How can a small helical protein grip a surface where greasy side chains sit beside charges and exposed backbone? This site on a methyltransferase type 11 domain-containing protein poses that problem: a minibinder must cover the hydrophobic groups without stranding the polar ones. Every structure and outcome here is computed rather than measured.

Target sequence: MTLQEQFGQIDVYLFDQILRGNISPGMRVVDAGCGGGRNIQYLLREGYQVFGVDVSAEAVAAVRKMASELAPGLSAENFQVARVEAMPFTDEFADVVVCHSVLHFAQDEAQLEAMVRELWRVLRPGGMLFCRLASTIGAVPGMAFEPRGGRRFRMSHGVEWLLVDEALLMELTRTLGGELVDPLKTTVVQRQRCMTTWVLKKKAQQGEERTFVSSGMPALRP

Starting binder: MTQEELQEILEEMVEEYKRKGSTPDALSEAFLEFMRKTDDSDDRVFIFQYQRQYEEKEKKENER

This is the structural model for those sequences.
């Protein structure tokens, strides 16, 4: 199986977290705003417990079909029509939450914060939140970001997005009590948008993942 | 390593595997091994993007 057959269209920065061992087989992964499943095809093949939400019933149907073919042991109910700010999962449900190309669709900072808090609620202590979203970080003079009020901009391709800056992402990180896994990384993508990778770790609850000092050699993953 | 240097290494690796008559799966494993040995995240991302473009190009050529 070639890498393209194996990985499909997975985001390269998400794949890098897998390669580094931060996302491992057997983990429970929620893809919040999963679309047609570009970021979950590999996970389905590799025995992850995969869940997803999207507002598009067509997208959810497509992902359910993909899951039935690649991981027939998973329930179709793992993939549901829902908004990111109101996901049908219990607190601390997932080892990893993925939110790729979704957050810039928030109408304002209040909705953005609601979406981010819901992603965090679903994430277990010690888990990882992986986001990739549009921003003003790394923008150069001449990029056609037309201000529309607040943090909203009309983009060069005609859509209106909510763009975060570094200060907002760092404030959200601090308010959540999370830690950046990597420094913020931004790339200029196709013609005139900046996409920032924002990866957080939720602190382990005190004592929950602690091993006993008297044992000395915990049976942890290598 | 510069991206130009990395590009040259990847081109050489691909040409060597093709010259030996290696399978597409063997070349894919070589890309993955190279990424695993690479400490710099930007370099790993570059290798991934290179192999994705290469495999897409090969798929189109084989469909002709």
């Amino acid at each position: 199986m070639t890498l393209q057959e194996q990985f499909g269209q997975i985001d390269v920065y998400l794949f890098d977290q897998i390669l580094r061992g931060n996302i491992s087989p057997g983990m429970r992964v929620v893809d919040a705003g999963c679309g047609g499943g570009r970021n979950i095809q590999y996970l389905l093949r590799e025995g992850y417990q995969v869940f997803g939400v999207d507002v598009s019933a067509e997208a959810v149907a497509a992902v359910r079909k993909m899951a039935s073919e690649l991981a027939p042991g998973l329930s179709a109910e793992n993939f549901q029509v829902a908004r990111v700010e109101a996901m049908p999962f219990t607190d601390e449900f997932a080892d990893v939450v993925v939110c790729h190309s979704v957050l810039h669709f928030a109408q304002d900072e209040a909705q953005l914060e609601a979406m981010v808090r819901e992603l965090w609620r679903v994430l277990r202590p010690g888990g990882m939140l992986f986001c990739r979203l549009a921003s003003t970080i790394g923008a150069v003079p001449g990029m056609a970001f037309e201000p529309r009020g607040g943090r909203r901009f009309r983009m060069s391709h005609g859509v209106e997005w909510l763009l975060v800056d570094e200060a907002l992402l760092m404030e959200l990180t601090r308010t959540l009590g999370g830690e950046l896994v990597d420094p913020l990384k931004t790339t200029v993508v196709q013609r005139q948008r900046c996409m920032t990778t924002w990866v957080l770790k939720k602190k382990a609850q005190q004592g929950e993942e602690r091993t006993f000092v008297s044992s000395g050699m915990p049976a942890l993953r290598p | 390593m510069t991206q130009e240097e990395l590009q040259e290494i990847l081109e050489e690796m691909v040409e060597e595997y093709k010259r030996k008559g290696s399978t597409p799966d063997a070349l894919s494993e070589a890309f993955l091994e190279f990424m695993r040995k690479t400490d710099d995240s930007d370099d790993r991302v570059f290798i991934f993007q290179y192999q994705r473009q290469y495999e897409e190009k090969e798929k189109k050529e084989n469909e002709r």

Substitutions are always in the binder. Each candidate is compared with the reference, the best design so far.

Do E8K, D25E and Y50F make a better binder? Asp25, in helix 2, touches target Met1 and hydrogen-bonds to its backbone; Glu8 and Tyr50 make no steady contact.

Prediction: Yes, and this becomes the reference. Glu25 still touches target Met1, loses the hydrogen bond and approaches the like-charged target Glu5. Binder Leu32 and Gln49 gain target Leu3 and Val12 respectively, while binder Glu55 leaves Leu3. The added packing may outweigh the losses, but no single substitution can be credited.

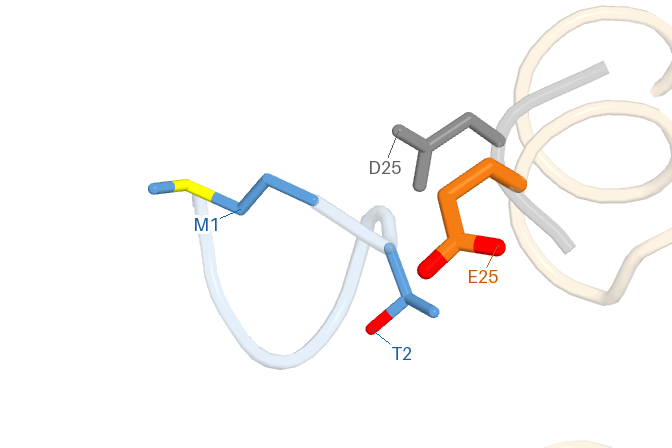
D25E beside target Met1 and Thr2, with the old side chain gray, the new one orange and target residues blue. These views use one predicted model apiece and draw its polar contacts as dashes; a bond that most other predictions lack is treated as absent in the text.

Are Q49F and R52W, in helix 3, better, worse or equivalent? Gln49 touches target Val12; Arg52 hydrogen-bonds to the target backbone at Gly8 and Ile10 and rests against Gln9.

Prediction: Far worse. Phe49 keeps target Val12, but Trp52 trades the loop for target Gln4. Losing arginine's hydrogen bonds probably costs more than the rings supply.

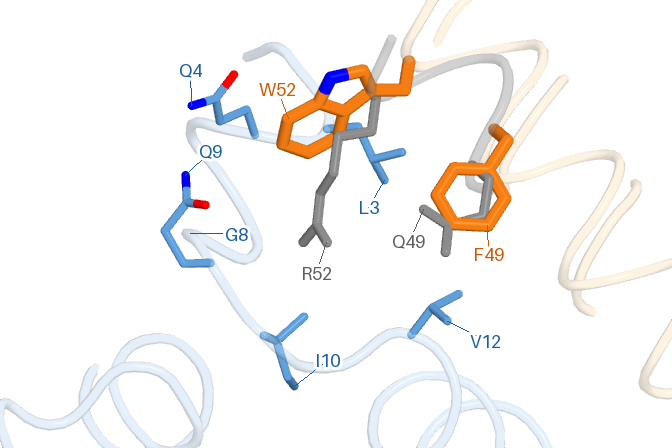
R52W and Q49F with target Gln4, Gly8, Ile10 and Val12.

Are F50Y and E56N enhancing, neutral or detrimental for affinity? Phe50 has no steady target partner, and Glu56 only grazes target Gln4.

Prediction: Enhancing, so both enter the reference. The restored Tyr50 still lacks a partner and Asn56 grazes the same glutamine, leaving the gain unexplained by contacts.

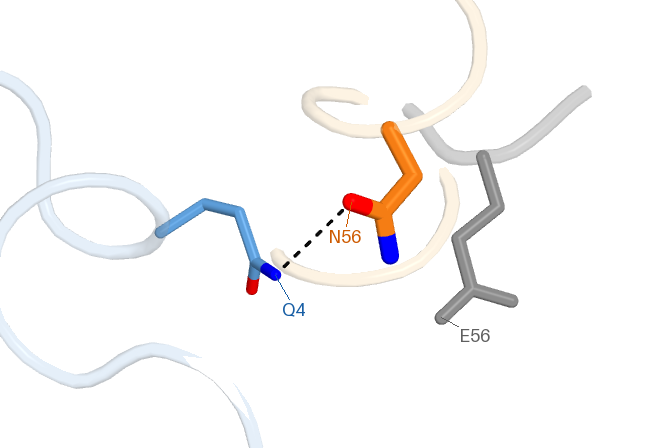
E56N beside target Gln4.

Which way does affinity move with E29F and F48Y? Glu29 makes no lasting contact, while Phe48, in helix 3, lies against target Val12 and Phe15.

Prediction: Sharply downward, with no reliable bound arrangement. Tyrosine's hydroxyl may be costly to bury in a hydrophobic patch, although Phe29 could also contribute.

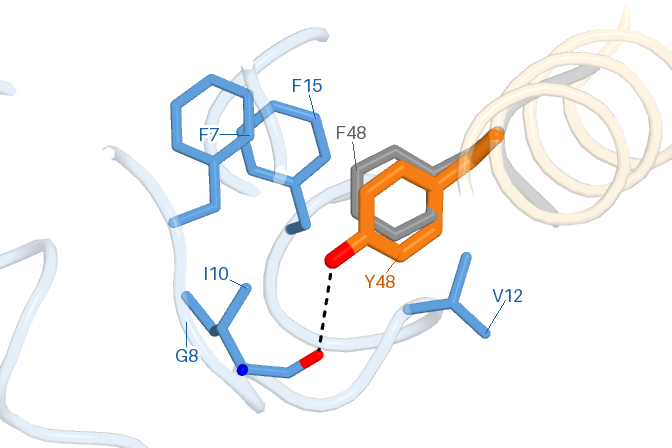
F48Y among target Phe7, Val12 and Phe15.

Do F48L, R52N and E55Y make association less stable? Phe48 covers target Val12 and Phe15, Arg52 holds the target loop, and Glu55 hydrogen-bonds to target Thr2 and the Gln4 backbone.

Prediction: Yes, much less stable, and the binder's placement is uncertain. Leucine offers less surface and asparagine less reach, so several helix 3 contacts may weaken together.

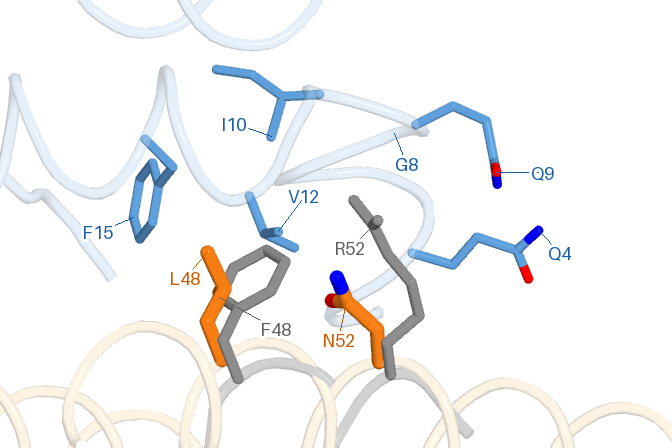
F48L and R52N with target Gly8, Ile10, Val12 and Phe15.

Do R36W and Q51L improve the binder? Arg36, in helix 2, brushes target Leu19; Gln51, in helix 3, meets target Leu3.

Prediction: No, it is far worse. Both replacements keep those contacts, and binder Leu32 and Phe48 gain hydrophobic partners. However, binder Ser28 and Glu55 lose their packing against target Leu3 and Gln4 respectively, suggesting a poorer fit near the target's amino terminus.

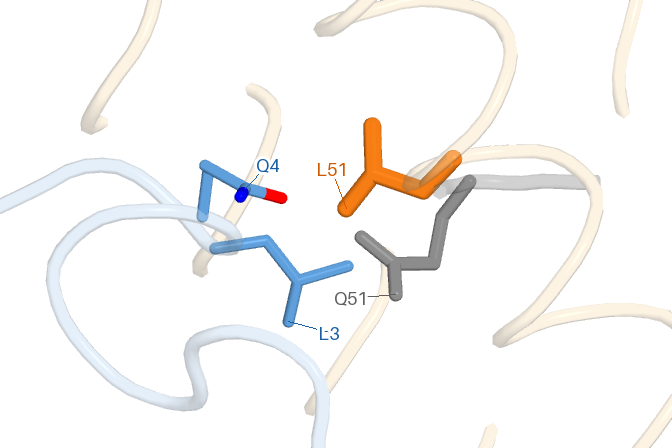
Q51L beside target Leu3 and Gln4.

Is a candidate with E25H and R36V better, worse or equivalent? Glu25 touches target Met1 near Glu5, and Arg36 skims target Leu19.

Prediction: Far worse. His25 hydrogen-bonds to the target Met1 backbone and meets target Leu220 and Pro222, while Val36 meets target Met217. These new contacts, mostly with the target's tail, do not explain the decline.

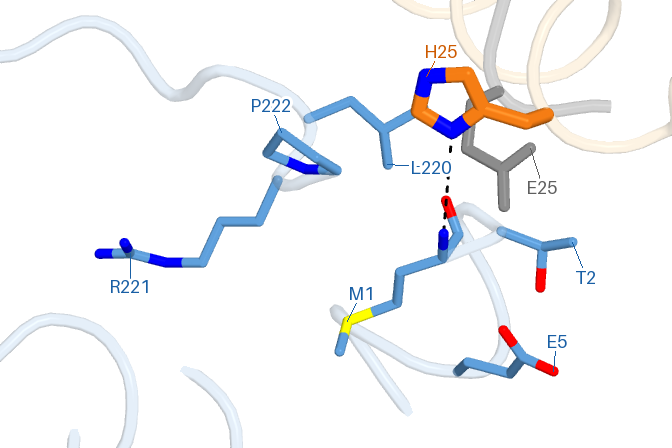
E25H with target Met1, Glu5, Leu220 and Pro222.

Would you class R36K and V45K as enhancing, neutral or detrimental? Arg36 just reaches target Leu19; Val45, in helix 3, nestles against target Val12 and Tyr13.

Prediction: Strongly detrimental, with no trustworthy complex. Lys45 is the likelier cause, since it would bring charge into a hydrophobic contact.

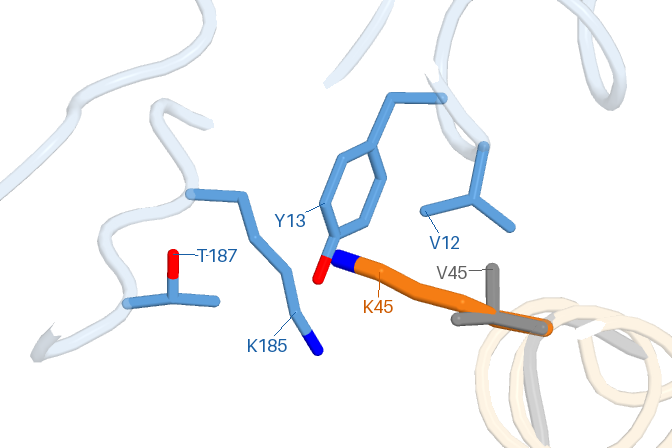
V45K laid onto the reference pose, with target Val12, Tyr13 and Lys185.

Where does affinity go with F48H and R52Y? Phe48 sits on target Val12 and Phe15, and Arg52 bonds to the target loop's backbone.

Prediction: Steeply downward, and the binder finds no clear seat. Histidine is more polar than phenylalanine, and tyrosine lacks arginine's multiple hydrogen-bond donors, so both contacts plausibly suffer.

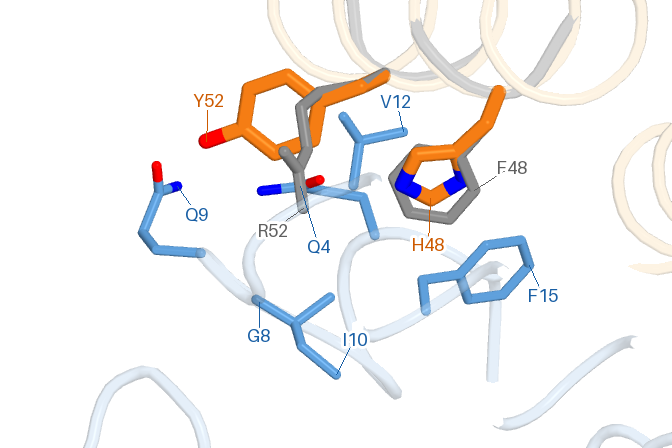
F48H and R52Y laid onto the reference pose, with target Gly8, Ile10, Val12 and Phe15.

Do D42L and R52K destabilize association? Asp42, in helix 3, forms a salt bridge with target Lys185; Arg52 bridges target Gly8 and Ile10.

Prediction: Yes, greatly, leaving the new contacts uncertain. Leucine cannot form the salt bridge, and lysine, though positive, may not span two backbone sites as arginine's broad tip does.

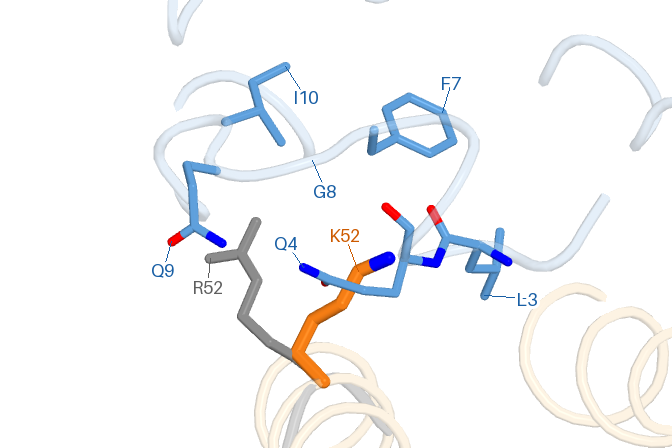
R52K laid onto the reference pose, with target Gly8, Gln9 and Ile10.

Do E25F, R44V and F48V make a better binder? Glu25 touches target Met1, and Phe48 target Val12 and Phe15. Arg44, in helix 3, pairs with target Asp16 while lying against the like-charged target Arg20.

Prediction: No, a much worse one, without a dependable placement. The short valines probably sacrifice both a salt bridge and hydrophobic coverage.

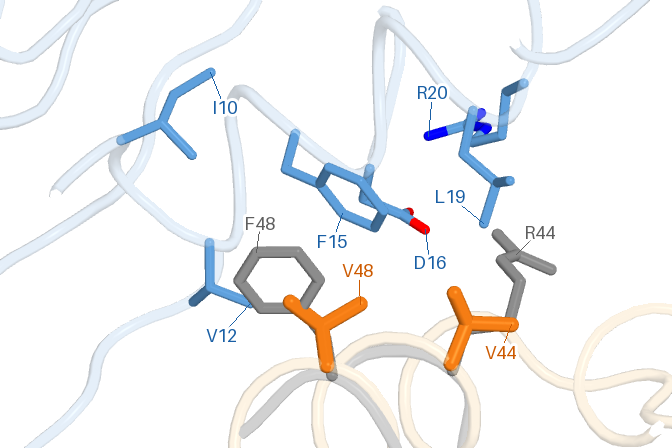
F48V and R44V laid onto the reference pose, with target Val12, Phe15, Asp16 and Arg20.

How do R36L and R44W compare: better, worse or equivalent? Arg36 lightly touches target Leu19, and Arg44 forms the salt bridge to target Asp16.

Prediction: Far worse, with no convincing bound geometry. Tryptophan supplies bulk without charge, so the missing salt bridge is a plausible cause.

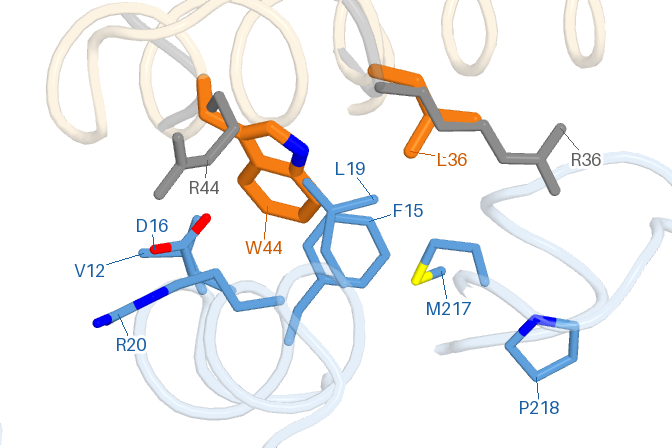
R44W and R36L laid onto the reference pose, with target Asp16, Leu19 and Arg20.

Is the effect of Q7R and S41T enhancing, neutral or detrimental? Gln7, in helix 1, has no steady target contact; Ser41, in helix 3, grazes target Asp16.

Prediction: Enhancing, and this candidate becomes the reference. Arg7 gains no steady partner, and Thr41 keeps the same faint contact. The contacts do not reveal why the pair helps.

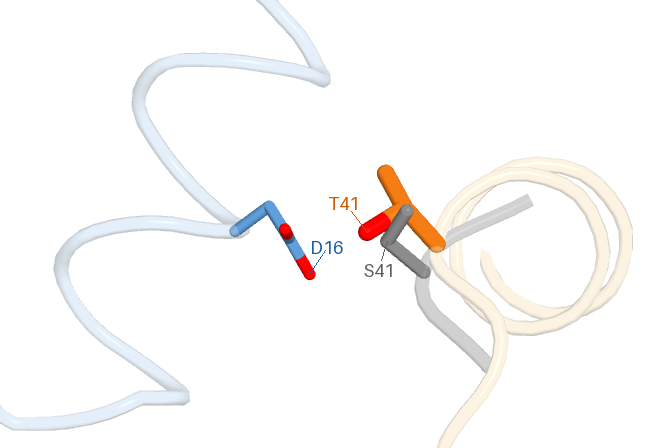
S41T beside target Asp16.

Which direction does affinity take with E25G, V45M and F48L? Glu25 meets target Met1, Val45 target Val12 and Tyr13, and Phe48 target Val12 and Phe15.

Prediction: Far downward, with no secure docking. Methionine and leucine remain hydrophobic, so shape may matter too; glycine could also loosen helix 2.

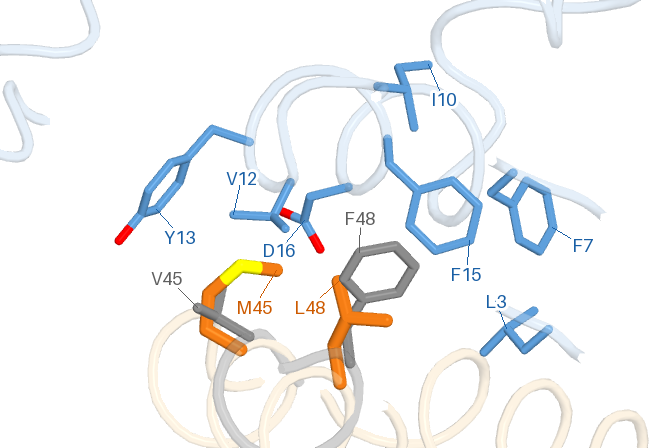
F48L and V45M with target Val12, Tyr13 and Phe15.

Do L32V and F48V make association less stable? Leu32, in helix 2, brushes target Leu3, Phe15 and Leu19, while Phe48 covers target Val12 and Phe15.

Prediction: Yes, far less stable, and no reliable arrangement emerges. Shrinking both side chains probably leaves target Phe15 poorly covered.

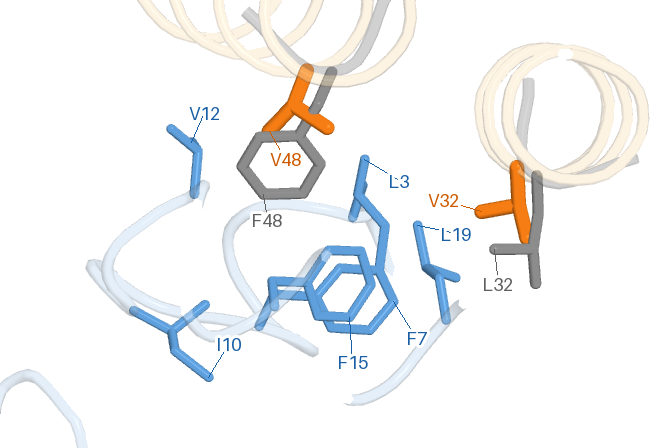
F48V and L32V with target Leu3, Val12, Phe15 and Leu19.

Do D42E and R44S improve the binder? Asp42 and Arg44 form salt bridges with target Lys185 and Asp16 respectively.

Prediction: No, it is much worse, and its position is unresolved. Glutamate keeps the charge but changes the reach, while serine gives up both charge and length; either could disrupt the pairing.

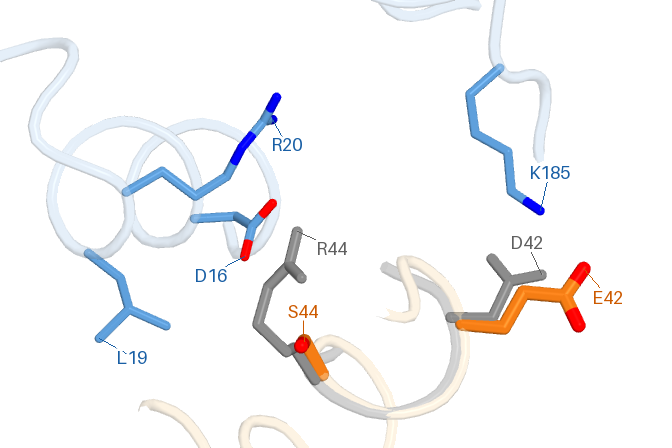
R44S and D42E laid onto the reference pose, with target Asp16, Arg20 and Lys185.

Are R44D and Q49L better, worse or equivalent? Arg44 pairs with target Asp16, and Gln49 leans on target Val12.

Prediction: Far worse, with no credible placement. Asp44 would put a negative charge near target Asp16, probably turning attraction into repulsion.

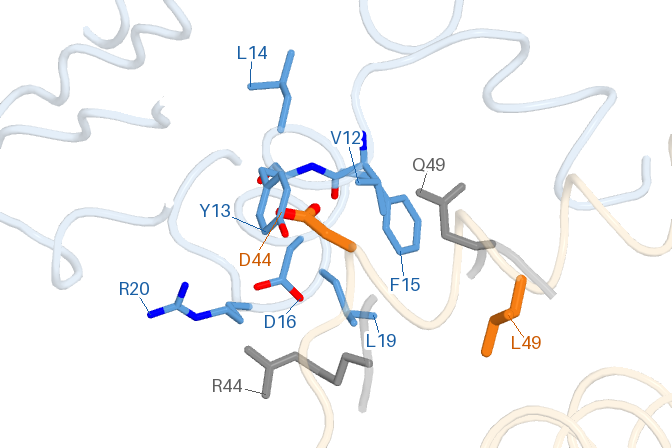
R44D and Q49L laid onto the reference pose, with target Val12, Asp16 and Arg20.

The best design overall carries Q7R, E8K, D25E, S41T and E56N, with position 50 back at tyrosine. It ranks far above the start, and its interface is predicted with confidence.

Final binder: MTQEELRKILEEMVEEYKRKGSTPEALSEAFLEFMRKTDDTDDRVFIFQYQRQYENKEKKENER

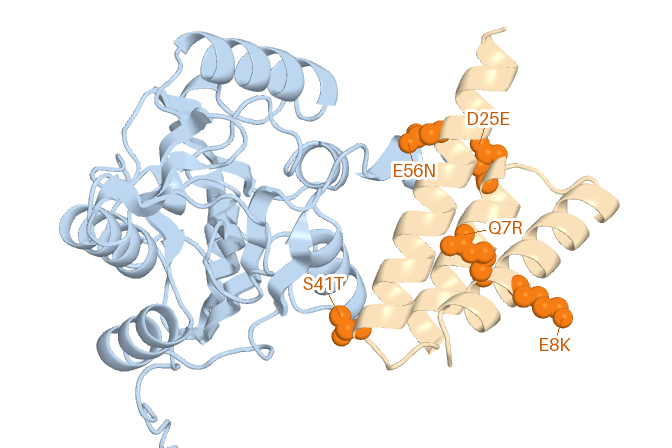
The whole final complex, with the target pale blue, the binder pale orange and side chains that differ from the start as orange spheres.

What, then, does this target want? The predictions favor a hydrophobic center on binder helix 3: aromatic Phe48 against target Val12 and Phe15, and compact Val45 against target Val12 and Tyr13. Around it, they favor Arg52 donating hydrogen bonds to the target loop, positive Arg44 facing target Asp16, and negative Asp42 facing target Lys185. Binder Ser28, Gln51 and Glu55 hold the target's amino-terminal stretch, while binder Met35 and Gln49 extend the central packing.

The predictions disfavor candidates that shrink Phe48 or make it polar, put charge or extra length at position 45, or replace Arg44 or Arg52. Those replacing binder Arg36 also fare poorly, despite its light contact. Because substitutions always come in groups, each individual role remains an inference. The favored course is to preserve the central contacts and vary the rim and the positions beyond it.